Reshaping an antibody against a bacterial ferredoxin-domain protein

The target is a bacterial protein containing a (2Fe-2S) ferredoxin domain. The site of interest is mostly helical, with a few adjoining loop residues, and mixes hydrophobic side chains with polar and acidic ones.

Target sequence: MGAKDLTQVERHIFLCNGTACNEKGAEGVVVLLRQMVKEIGMDTRIHTTRTRCNGRCDDGPIVIIQPDGVWYGAVTPSVAQEIVLDHLSDNLVVDSHILYRWGASIITSQVKPRP

The binder is an antibody Fv, the variable domains of a heavy chain (HC) and a light chain (LC).

Starting sequences: VH: EVQLVESGGGLIQPGGSLRLSCVVSGFTSNKYAMSWIRQAPGKGLEWVSVIFGNGIKLYADSVKGRFTISRDSSQNTLYLQMNSLRAEDTAVYYCARQRSGFYAWGQGTLVTVSS VL: DIQMTQSPSPLSASVGDRVTITCQASQDDMLILNWYQQKPGKAPKLLIHDVDHLEAGVPSRFSGSGSGTDFTFTISSLQPEDIATYYCQQSVSFRPTFGGGTKVEIK

Backbone model:
């Protein structure tokens, strides 16, 4: 794979693959999210990076979206699909799985049930 | 009240063309992934196509190159343009809203391709 | 392509019976698996999303379970209104495939 043209990137997604997140299936989330981004034609505008632990692995799998400043927790394959369809494609944040938004004074560690 | 209403089905000869419509009420359809699913008489369900909120389109291999999904946001209407119709395209065609599954379905419109 | 094999099809049972339908995927790839009910002459209705999550308003006699390639849909006590065809549906990505369906009939 060639180097990504960073001048075309509109969002950078950090995918926590620390030990605890991987025990909760984070590797599968990485694979699915990357495949889904490619299928909706956004792979040149979305850059993804696997990271080590981000300090919130009890709430994992963790997905962080910049520059939006959104941290998602308990990201399953179906939650990853919703993030791609709603947040990445349509700029509609998936409220039920927000752990943290940049600038907030509290952290919402409970993961809301899917609608 | 969410309602999807398909129309435009009918009897057509092989090689012919037909355009299906799905009028949506109760939500703004251009903000969501919208799909066509078909069901041949007495048979199972087959996904046909999806259009995403960002305008990207995907097609089943069996219809690629012959069918075109589109929408008119001003009329909250989804379309399926079907060209080069074949006997195996005979089915009830449903429109549906797609997320992790298909949550809202129309009642369907029958397309019969027969000489 | 991922194939979804449903069994049995068809299925005959008595009112009050426990009914079990299985769905097997051809590959073990992080599946999103859903179950639908389709009554004669009607559009399908989503009953269960993401393996085991009942949709709002779905009776508690319906349940789902499974992982990997093997998934199960159960009606704990069959009722007359449950006569329908049931479909599983998976998405590896945004290209879903459905099982062949299981028609449930009353003996």
């Amino acid at each position: 794979m060639g180097a990504k043209d960073l001048t075309q990137v509109e969002r950078h997604i950090f995918l926590c693959n620390g030990t605890a997140c991987n025990e909760k299936g984070a590797e599968g989330v990485v694979v699915l999210l990357r495949q889904m981004v490619k299928e909706i034609g956004m792979d040149t505008r979305i850059h993804t990076t696997r990271t080590r632990c981000n300090g919130r692995c009890d709430d994992g799998p963790i997905v962080i979206i910049q520059p939006d400043g959104v941290w998602y927790g308990a990201v399953t394959p179906s939650v990853a699909q919703e993030i791609v369809l709603d947040h990445l494609s349509d700029n509609l944040v998936v409220d039920s799985h927000i752990l943290y938004r940049w600038g907030a004074s509290i952290i919402t560690s409970q993961v809301k049930p899917r609608p | 009240e969410v309602q999807l209403v398909e129309s435009g089905g009918g009897l057509i000869q092989p090689g012919g063309s037909l355009r299906l419509s799905c009028v949506v009420s109760g939500f703004t359809s251009n903000k969501y992934a919208m799909s066509w699913i078909r069901q041949a008489p007495g048979k199972g369900l087959e996904w046909v196509s999806v259009i995403f909120g960002n305008g990207i389109k995907l097609y089943a291999d069996s219809v690629k190159g012959r069918f075109t999904i589109s929408r008119d946001s001003s009329q909250n209407t989804l379309y399926l343009q079907m060209n080069s119709l074949r006997a195996e395209d005979t089915a009830v065609y449903y429109c549906a809203r797609q997320r992790s599954g298909f949550y809202a379905w129309g009642q369907g419109t029958l397309v019969t391709v027969s000489s | 392509d991922i194939q979804m094999t449903q069994s049995p099809s068809p299925l005959s049972a008595s009112v009050g019976d426990r009914v079990t339908i299985t769905c097997q995927a051809s590959q073990d790839d992080m599946l999103i698996l859903n179950w639908y009910q389709q009554k004669p002459g009607k559009a399908p209705k989503l009953l269960i999303h993401d393996v085991d999550h009942l949709e709002a308003g779905v009776p508690s006699r319906f349940s789902g379970s499974g992982s990997g390639t093997d998934f199960t849909f159960t009606i704990s006590s069959l009722q007359p209104e449950d006569i329908a065809t049931y479909y599983c549906q998976q998405s590896v990505s945004f290209r879903p495939t459905f099982g062949g369906g299981t028609k449930v009939e009353i003996k």

Numbering runs sequentially along each chain rather than following an antibody scheme. Binder residues carry HC or LC, and unmarked residues belong to the target. All structures and effects on binding come from a model's view of the interface, not from measurement.

At the start, LC Phe94 lies against Met36, Ile40, Gln81, Val84 and Leu85. HC Phe52, HC Asn54 and HC Ile56 gather around Ile40, while HC Arg99 forms salt bridges with Glu82 and Asp86. Each variant is built on and compared with the template, the best design so far.

Problem: What does LC F94L do in CDR-L3?

Solution: It is predicted to leave stability about the same, so the template stays. Leucine gives up Ile40 and Val84 but keeps Met36, Gln81, Leu85 and the backbone hydrogen bond to Glu39. A smaller hydrophobic residue seems adequate, perhaps helped by new HC contacts with Ser89, Asp90 and Leu92.

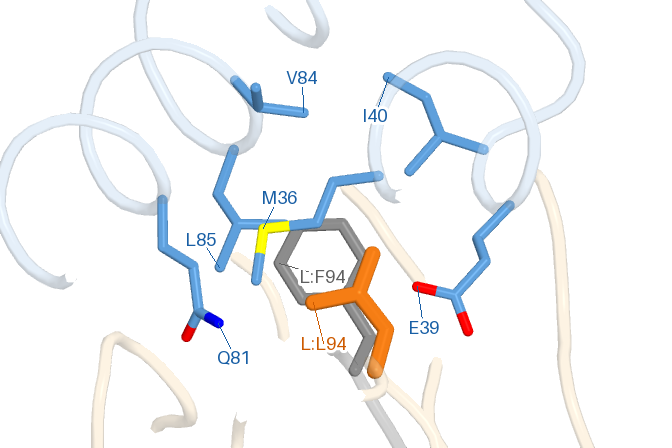
LC F94L, with the old side chain in gray, the new one in orange, and target residues including Met36, Ile40 and Leu85 in blue. The close-ups each come from a single predicted structure, whose polar contacts are dashed; only those that persist from model to model count as bonds in the text.

Problem: How does the neighboring change LC S93Y fare?

Solution: It is predicted to destabilize the complex and is dropped. Tyrosine trades serine's hydrogen bond to Glu39 for contact with target Leu32 and Gln35, and LC Phe94 loses its backbone bond to Glu39. The bulky ring may shift the loop.

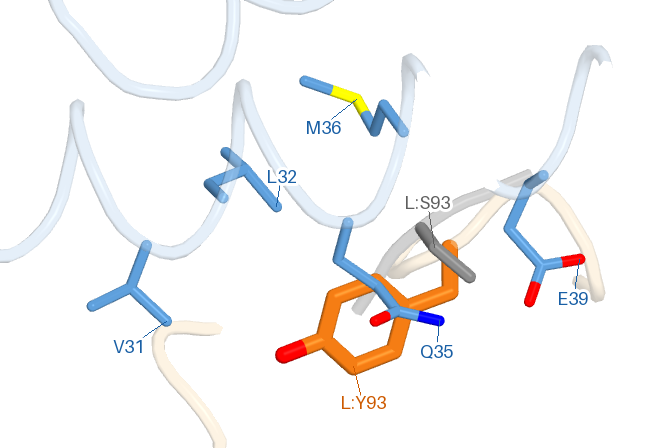
LC S93Y beside target Leu32, Gln35 and Glu39.

Problem: What about LC S93E?

Solution: Strong destabilization is predicted, and the template stands. The variant cannot be placed reliably on the target, so its contacts are unknown. Serine hydrogen-bonds to Glu39, and a glutamate there would plausibly repel it.

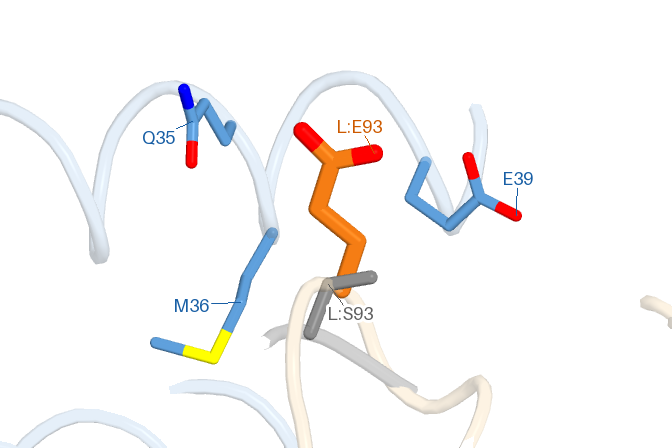
LC S93E with target Gln35, Met36 and Glu39.

Problem: What follows from HC I56L/S100T, in CDR-H2 and CDR-H3?

Solution: The pair is predicted to destabilize the complex severely and is discarded. In the template, HC Ile56 touches Ile40 and the HC Ser100 backbone bonds to Gln81. No dependable structure emerges to explain why such conservative changes cost so much.

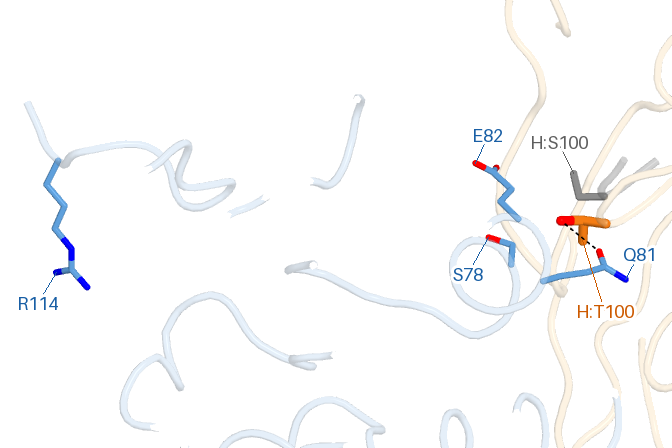
HC S100T near target Ser78, Gln81 and Glu82.

Problem: How does the complex respond to HC Y103H with LC D50K?

Solution: It is predicted to be much less stable, so neither is kept. HC Tyr103 only grazes Arg114, whereas LC Asp50 in CDR-L2 hydrogen-bonds to Ser78. A long, positive lysine might break that bond, but the new binding geometry is uncertain and either change could be responsible.

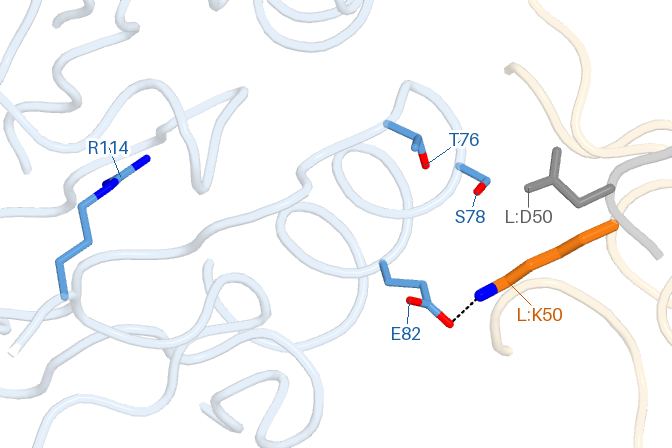
LC D50K near target Thr76, Ser78 and Glu82.

Problem: What happens with HC N54H and LC D29V?

Solution: Together they are predicted to stabilize the complex, and the variant becomes the template. Histidine keeps asparagine's hydrogen bond to the Ile40 backbone, adds packing against Ile40 and bonds to Ser89, as suits a ring with polar nitrogens. LC Ile32 loses contact with Gln81. LC position 29 makes no lasting target contact before or after, so histidine is the likelier contributor, though it is not tested alone.

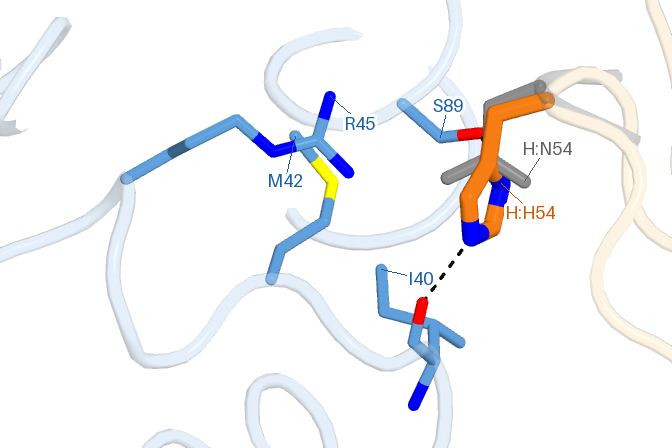
HC N54H among target Ile40, Met42 and Ser89.

Problem: What is the effect of HC F52N with LC D50N?

Solution: The prediction is sharp destabilization, and both are set aside. HC Phe52 covers Ile40 and Leu85, a greasy surface that asparagine probably suits poorly. The LC Asp50 bond to Ser78 may also suffer, but there is no trustworthy pose to check.

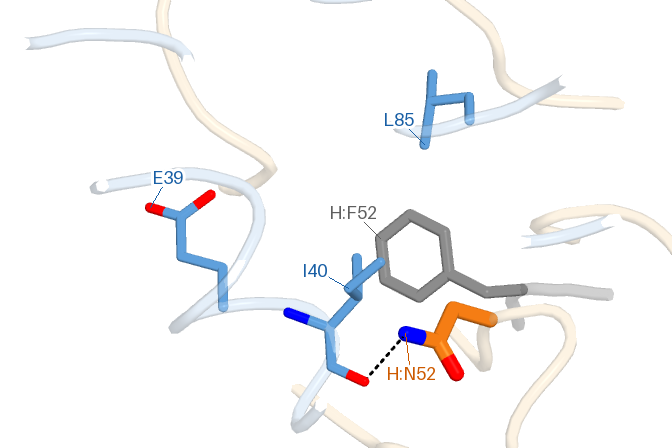
HC F52N with target Glu39, Ile40 and Leu85.

Problem: Where does HC F52V with LC D50T/S91D/F94S lead?

Solution: This set is predicted to destabilize the complex greatly, leaving the template in place. It removes the aromatic rings on Ile40 and Leu85, replaces Ser78's partner, and adds charge at LC position 91, whose backbone bonds to Gln81. Lost hydrophobic cover is a reasonable guess, since the variant finds no convincing placement.

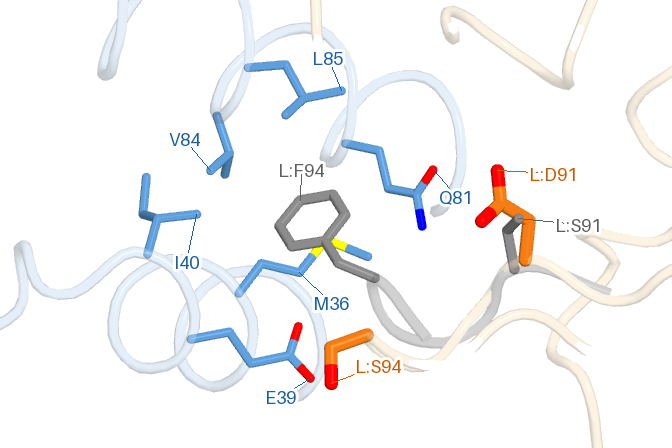
LC S91D/F94S laid onto the template's pose, near target Met36, Gln81 and Leu85.

Problem: What does HC I56M/S100T do?

Solution: It is predicted to stabilize the complex and is carried forward. Flexible methionine reaches Gly41 as well as Ile40, and threonine rests against Ser78 and Gln81, which serine only brushes in this template. LC Met30 also gains target Leu32. The earlier loss with HC S100T may therefore reflect its leucine partner or the older template.

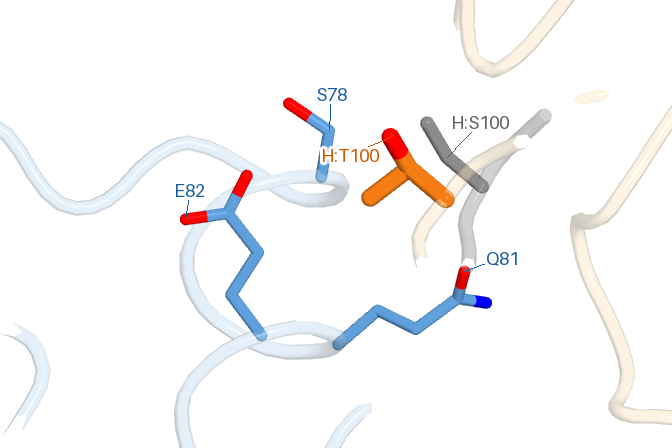
HC S100T alongside target Ser78, Gln81 and Glu82.

Problem: And HC M56H on its own?

Solution: Stabilization is predicted, making this the new template. Histidine retains Ile40 and Gly41 and adds a hydrogen bond to the Glu39 backbone, which methionine's side chain does not offer. The HC Thr100 backbone also bonds to Gln81. This helix end seems to reward a residue that both packs and hydrogen-bonds.

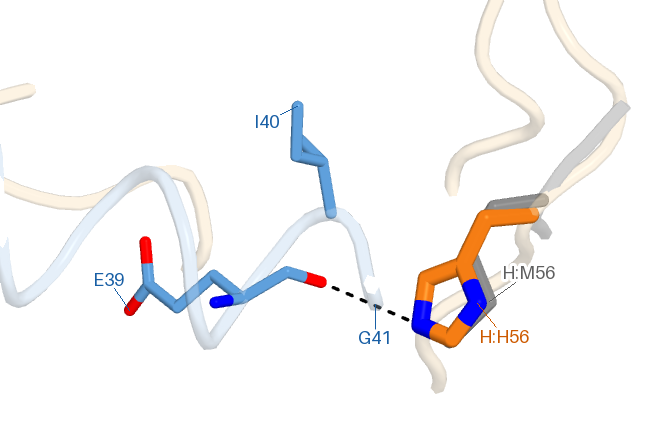
HC M56H beside target Glu39, Ile40 and Gly41.

Problem: How does HC K31N/Q98R with LC I32L/S93T fare?

Solution: The combination is predicted to stabilize the complex, and all four changes enter the template. HC Arg98 hydrogen-bonds to Gln81, where the shorter glutamine merely skims Leu85. The LC Val92 backbone gains a bond to Gln35, while HC Thr100 loses its Ser78 packing and Gln81 bond. LC Leu32 keeps isoleucine's contacts with Pro77 and Ser78, and HC position 31 and LC position 93 stay peripheral. No single change can take the credit.

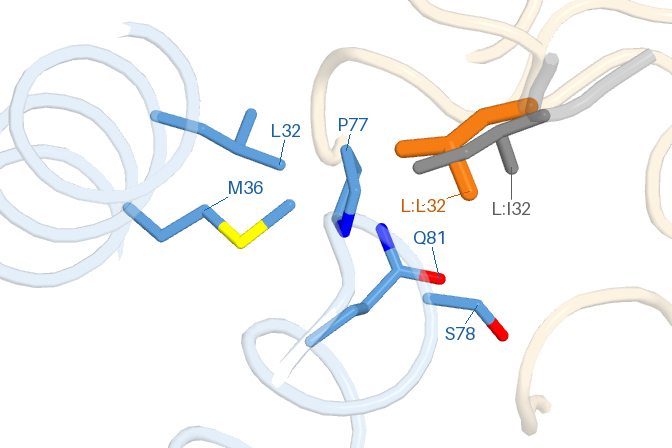
LC I32L near target Pro77, Ser78 and Gln81.

Problem: What comes of HC H56A with LC M30D/L32F/F94V?

Solution: A large loss of stability is predicted, so the template is retained. HC Ala56 loses the Glu39 bond and hardly reaches Ile40. LC Asp30 gives up methionine's packing on target Gly28, Leu32 and Pro77, and LC Val94 keeps only Glu39. Extra contacts from LC Phe32, and from the HC around Ser89 and Asp90, apparently cannot compensate.

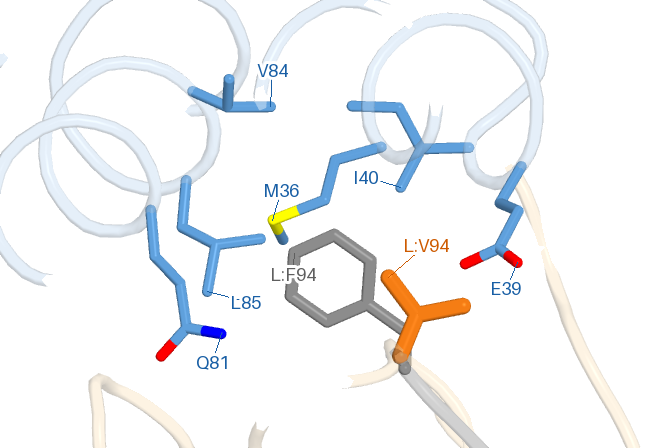
LC F94V with target Met36, Glu39, Ile40 and Leu85.

Problem: What about HC Y32G/H54F with LC V92S/F94Y?

Solution: These changes are predicted to destabilize the complex strongly and are not kept. HC Phe54 still packs but lacks histidine's hydrogen bonds to Ile40 and Ser89, and HC His56 loses its Glu39 bond and Gly41 contact. LC Tyr94 keeps phenylalanine's contacts and adds a bond to the Gln81 backbone. Contacts at the other two positions are unchanged. Weakened CDR-H2 bonding is one possible cause.

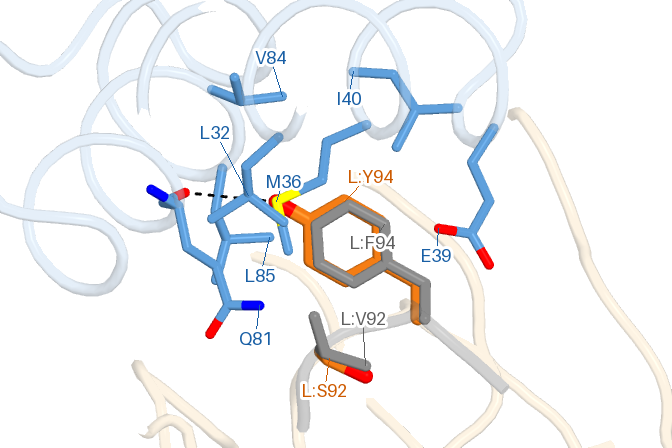
LC V92S/F94Y near target Met36, Glu39 and Gln81.

Problem: What is the effect of HC R99G with LC L31G?

Solution: Predicted stability is essentially unchanged, and the template stays. Glycine removes the HC Arg99 salt bridge to Asp86 and only brushes Gln81 and Leu85, while LC position 31 has no persistent contact either way. The bridge appears dispensable, perhaps because water competes for those charges.

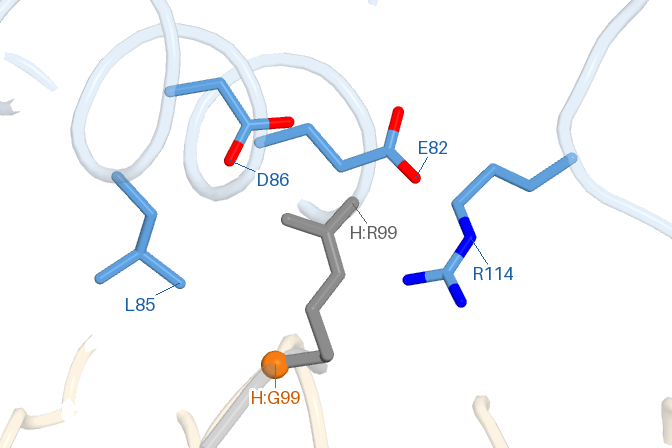
HC R99G near target Glu82, Leu85 and Asp86.

Problem: How does HC H54G/R99V compare?

Solution: It is predicted to destabilize the complex and is dropped. HC Gly54 keeps a backbone bond to Ser89 but loses the ring's packing on Ile40, Met42 and Ser89, along with its hydrogen bonds. HC Val99 swaps the salt bridge for Leu85 contact, and HC Arg98 switches from Gln81 to Asp86. Since the previous variant tolerates losing HC Arg99, the missing histidine is the likelier cause.

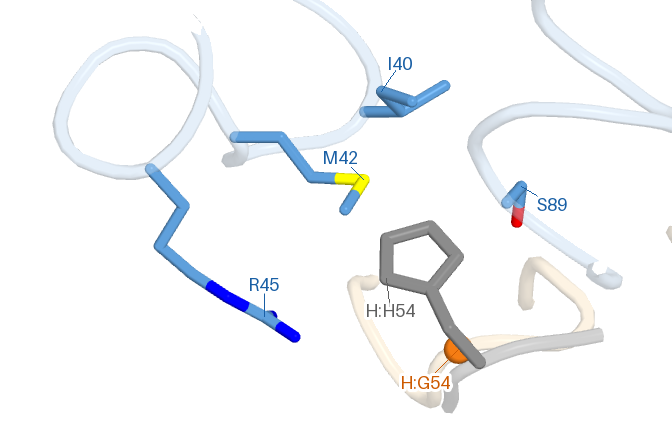
HC H54G among target Ile40, Met42 and Ser89.

Problem: What happens with HC G53I and LC F94Y?

Solution: The complex is predicted to be far less stable, and both are discarded. Isoleucine touches Asp90 in place of glycine's backbone bond to Ser89. HC His54 loses its own backbone bond there, and HC Arg98 loses its bond to Gln81. LC Tyr94 again keeps the old contacts and bonds to the Gln81 backbone. Isoleucine may distort the CDR-H2 turn, or burying tyrosine's hydroxyl may be costly.

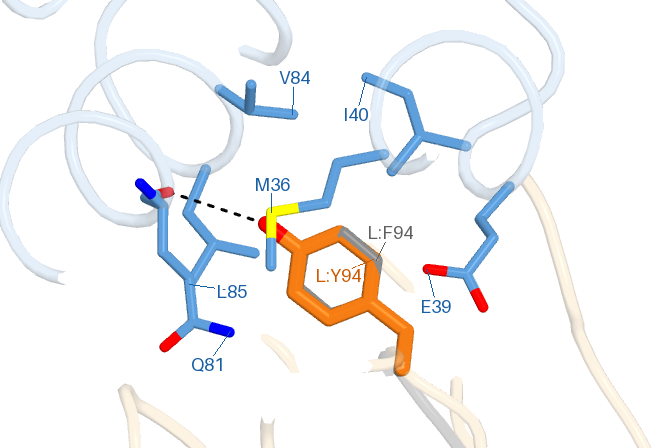
LC F94Y with target Ile40, Gln81, Val84 and Leu85.

Problem: What does HC T28K/Y32P do in CDR-H1?

Solution: It is predicted neither to stabilize nor to destabilize the complex appreciably, so the template holds. HC position 28 has no regular target contact, and HC position 32 only grazes Asp90 with either residue. The bonds from HC Gly53 and HC His54 to Ser89 give way to a backbone-to-backbone bond from HC His54, suggesting some freedom at this edge.

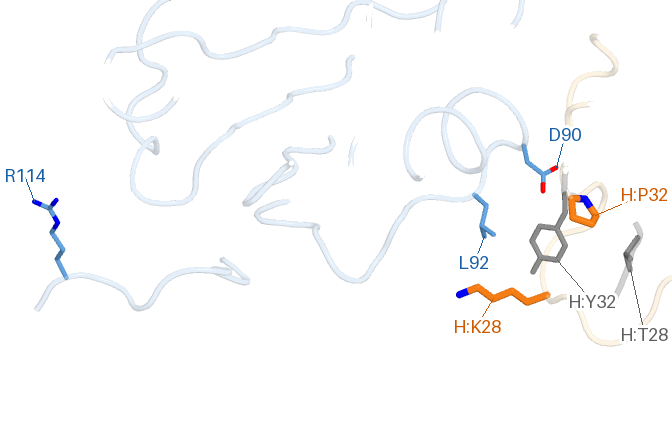
HC T28K/Y32P with target Asp90, Leu92 and Arg114.

The best design overall carries HC K31N/N54H/I56H/Q98R/S100T and LC D29V/I32L/S93T. It is predicted to form a far more stable complex than the starting antibody, with a confidently modelled interface.

Final sequences: VH: EVQLVESGGGLIQPGGSLRLSCVVSGFTSNNYAMSWIRQAPGKGLEWVSVIFGHGHKLYADSVKGRFTISRDSSQNTLYLQMNSLRAEDTAVYYCARRRTGFYAWGQGTLVTVSS VL: DIQMTQSPSPLSASVGDRVTITCQASQDVMLLLNWYQQKPGKAPKLLIHDVDHLEAGVPSRFSGSGSGTDFTFTISSLQPEDIATYYCQQSVTFRPTFGGGTKVEIK

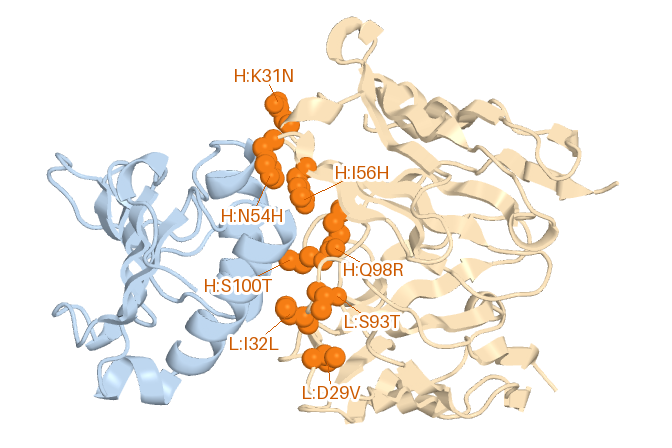
The final complex, with the target in pale blue, the binder in pale orange and side chains that differ from the start as orange spheres.

The predictions favor hydrophobic cover for the patch around Met36, Ile40, Val84 and Leu85, supplied by LC Phe94 and HC Phe52, with leucine tolerated at LC position 94. LC Met30 and LC Leu32 extend that cover toward Pro77. Beside Ile40, they favor histidines at HC positions 54 and 56, which pack while hydrogen-bonding to the target backbone. The preferred design also offers polar partners, HC Arg98 for Gln81 and LC Asp50 for Ser78, and keeps HC Gly53 and a small hydroxyl residue at LC position 93. The HC Arg99 salt bridge and the CDR-H1 edge seem to matter less.

The predictions argue against tyrosine or glutamate at LC position 93, next to Glu39. With less certainty, because the changes come in groups, they also disfavor shrinking HC Phe52, putting serine, valine or tyrosine at LC position 94, replacing LC Asp50, adding bulk at HC position 53, and exchanging either histidine for a residue that cannot both pack and hydrogen-bond.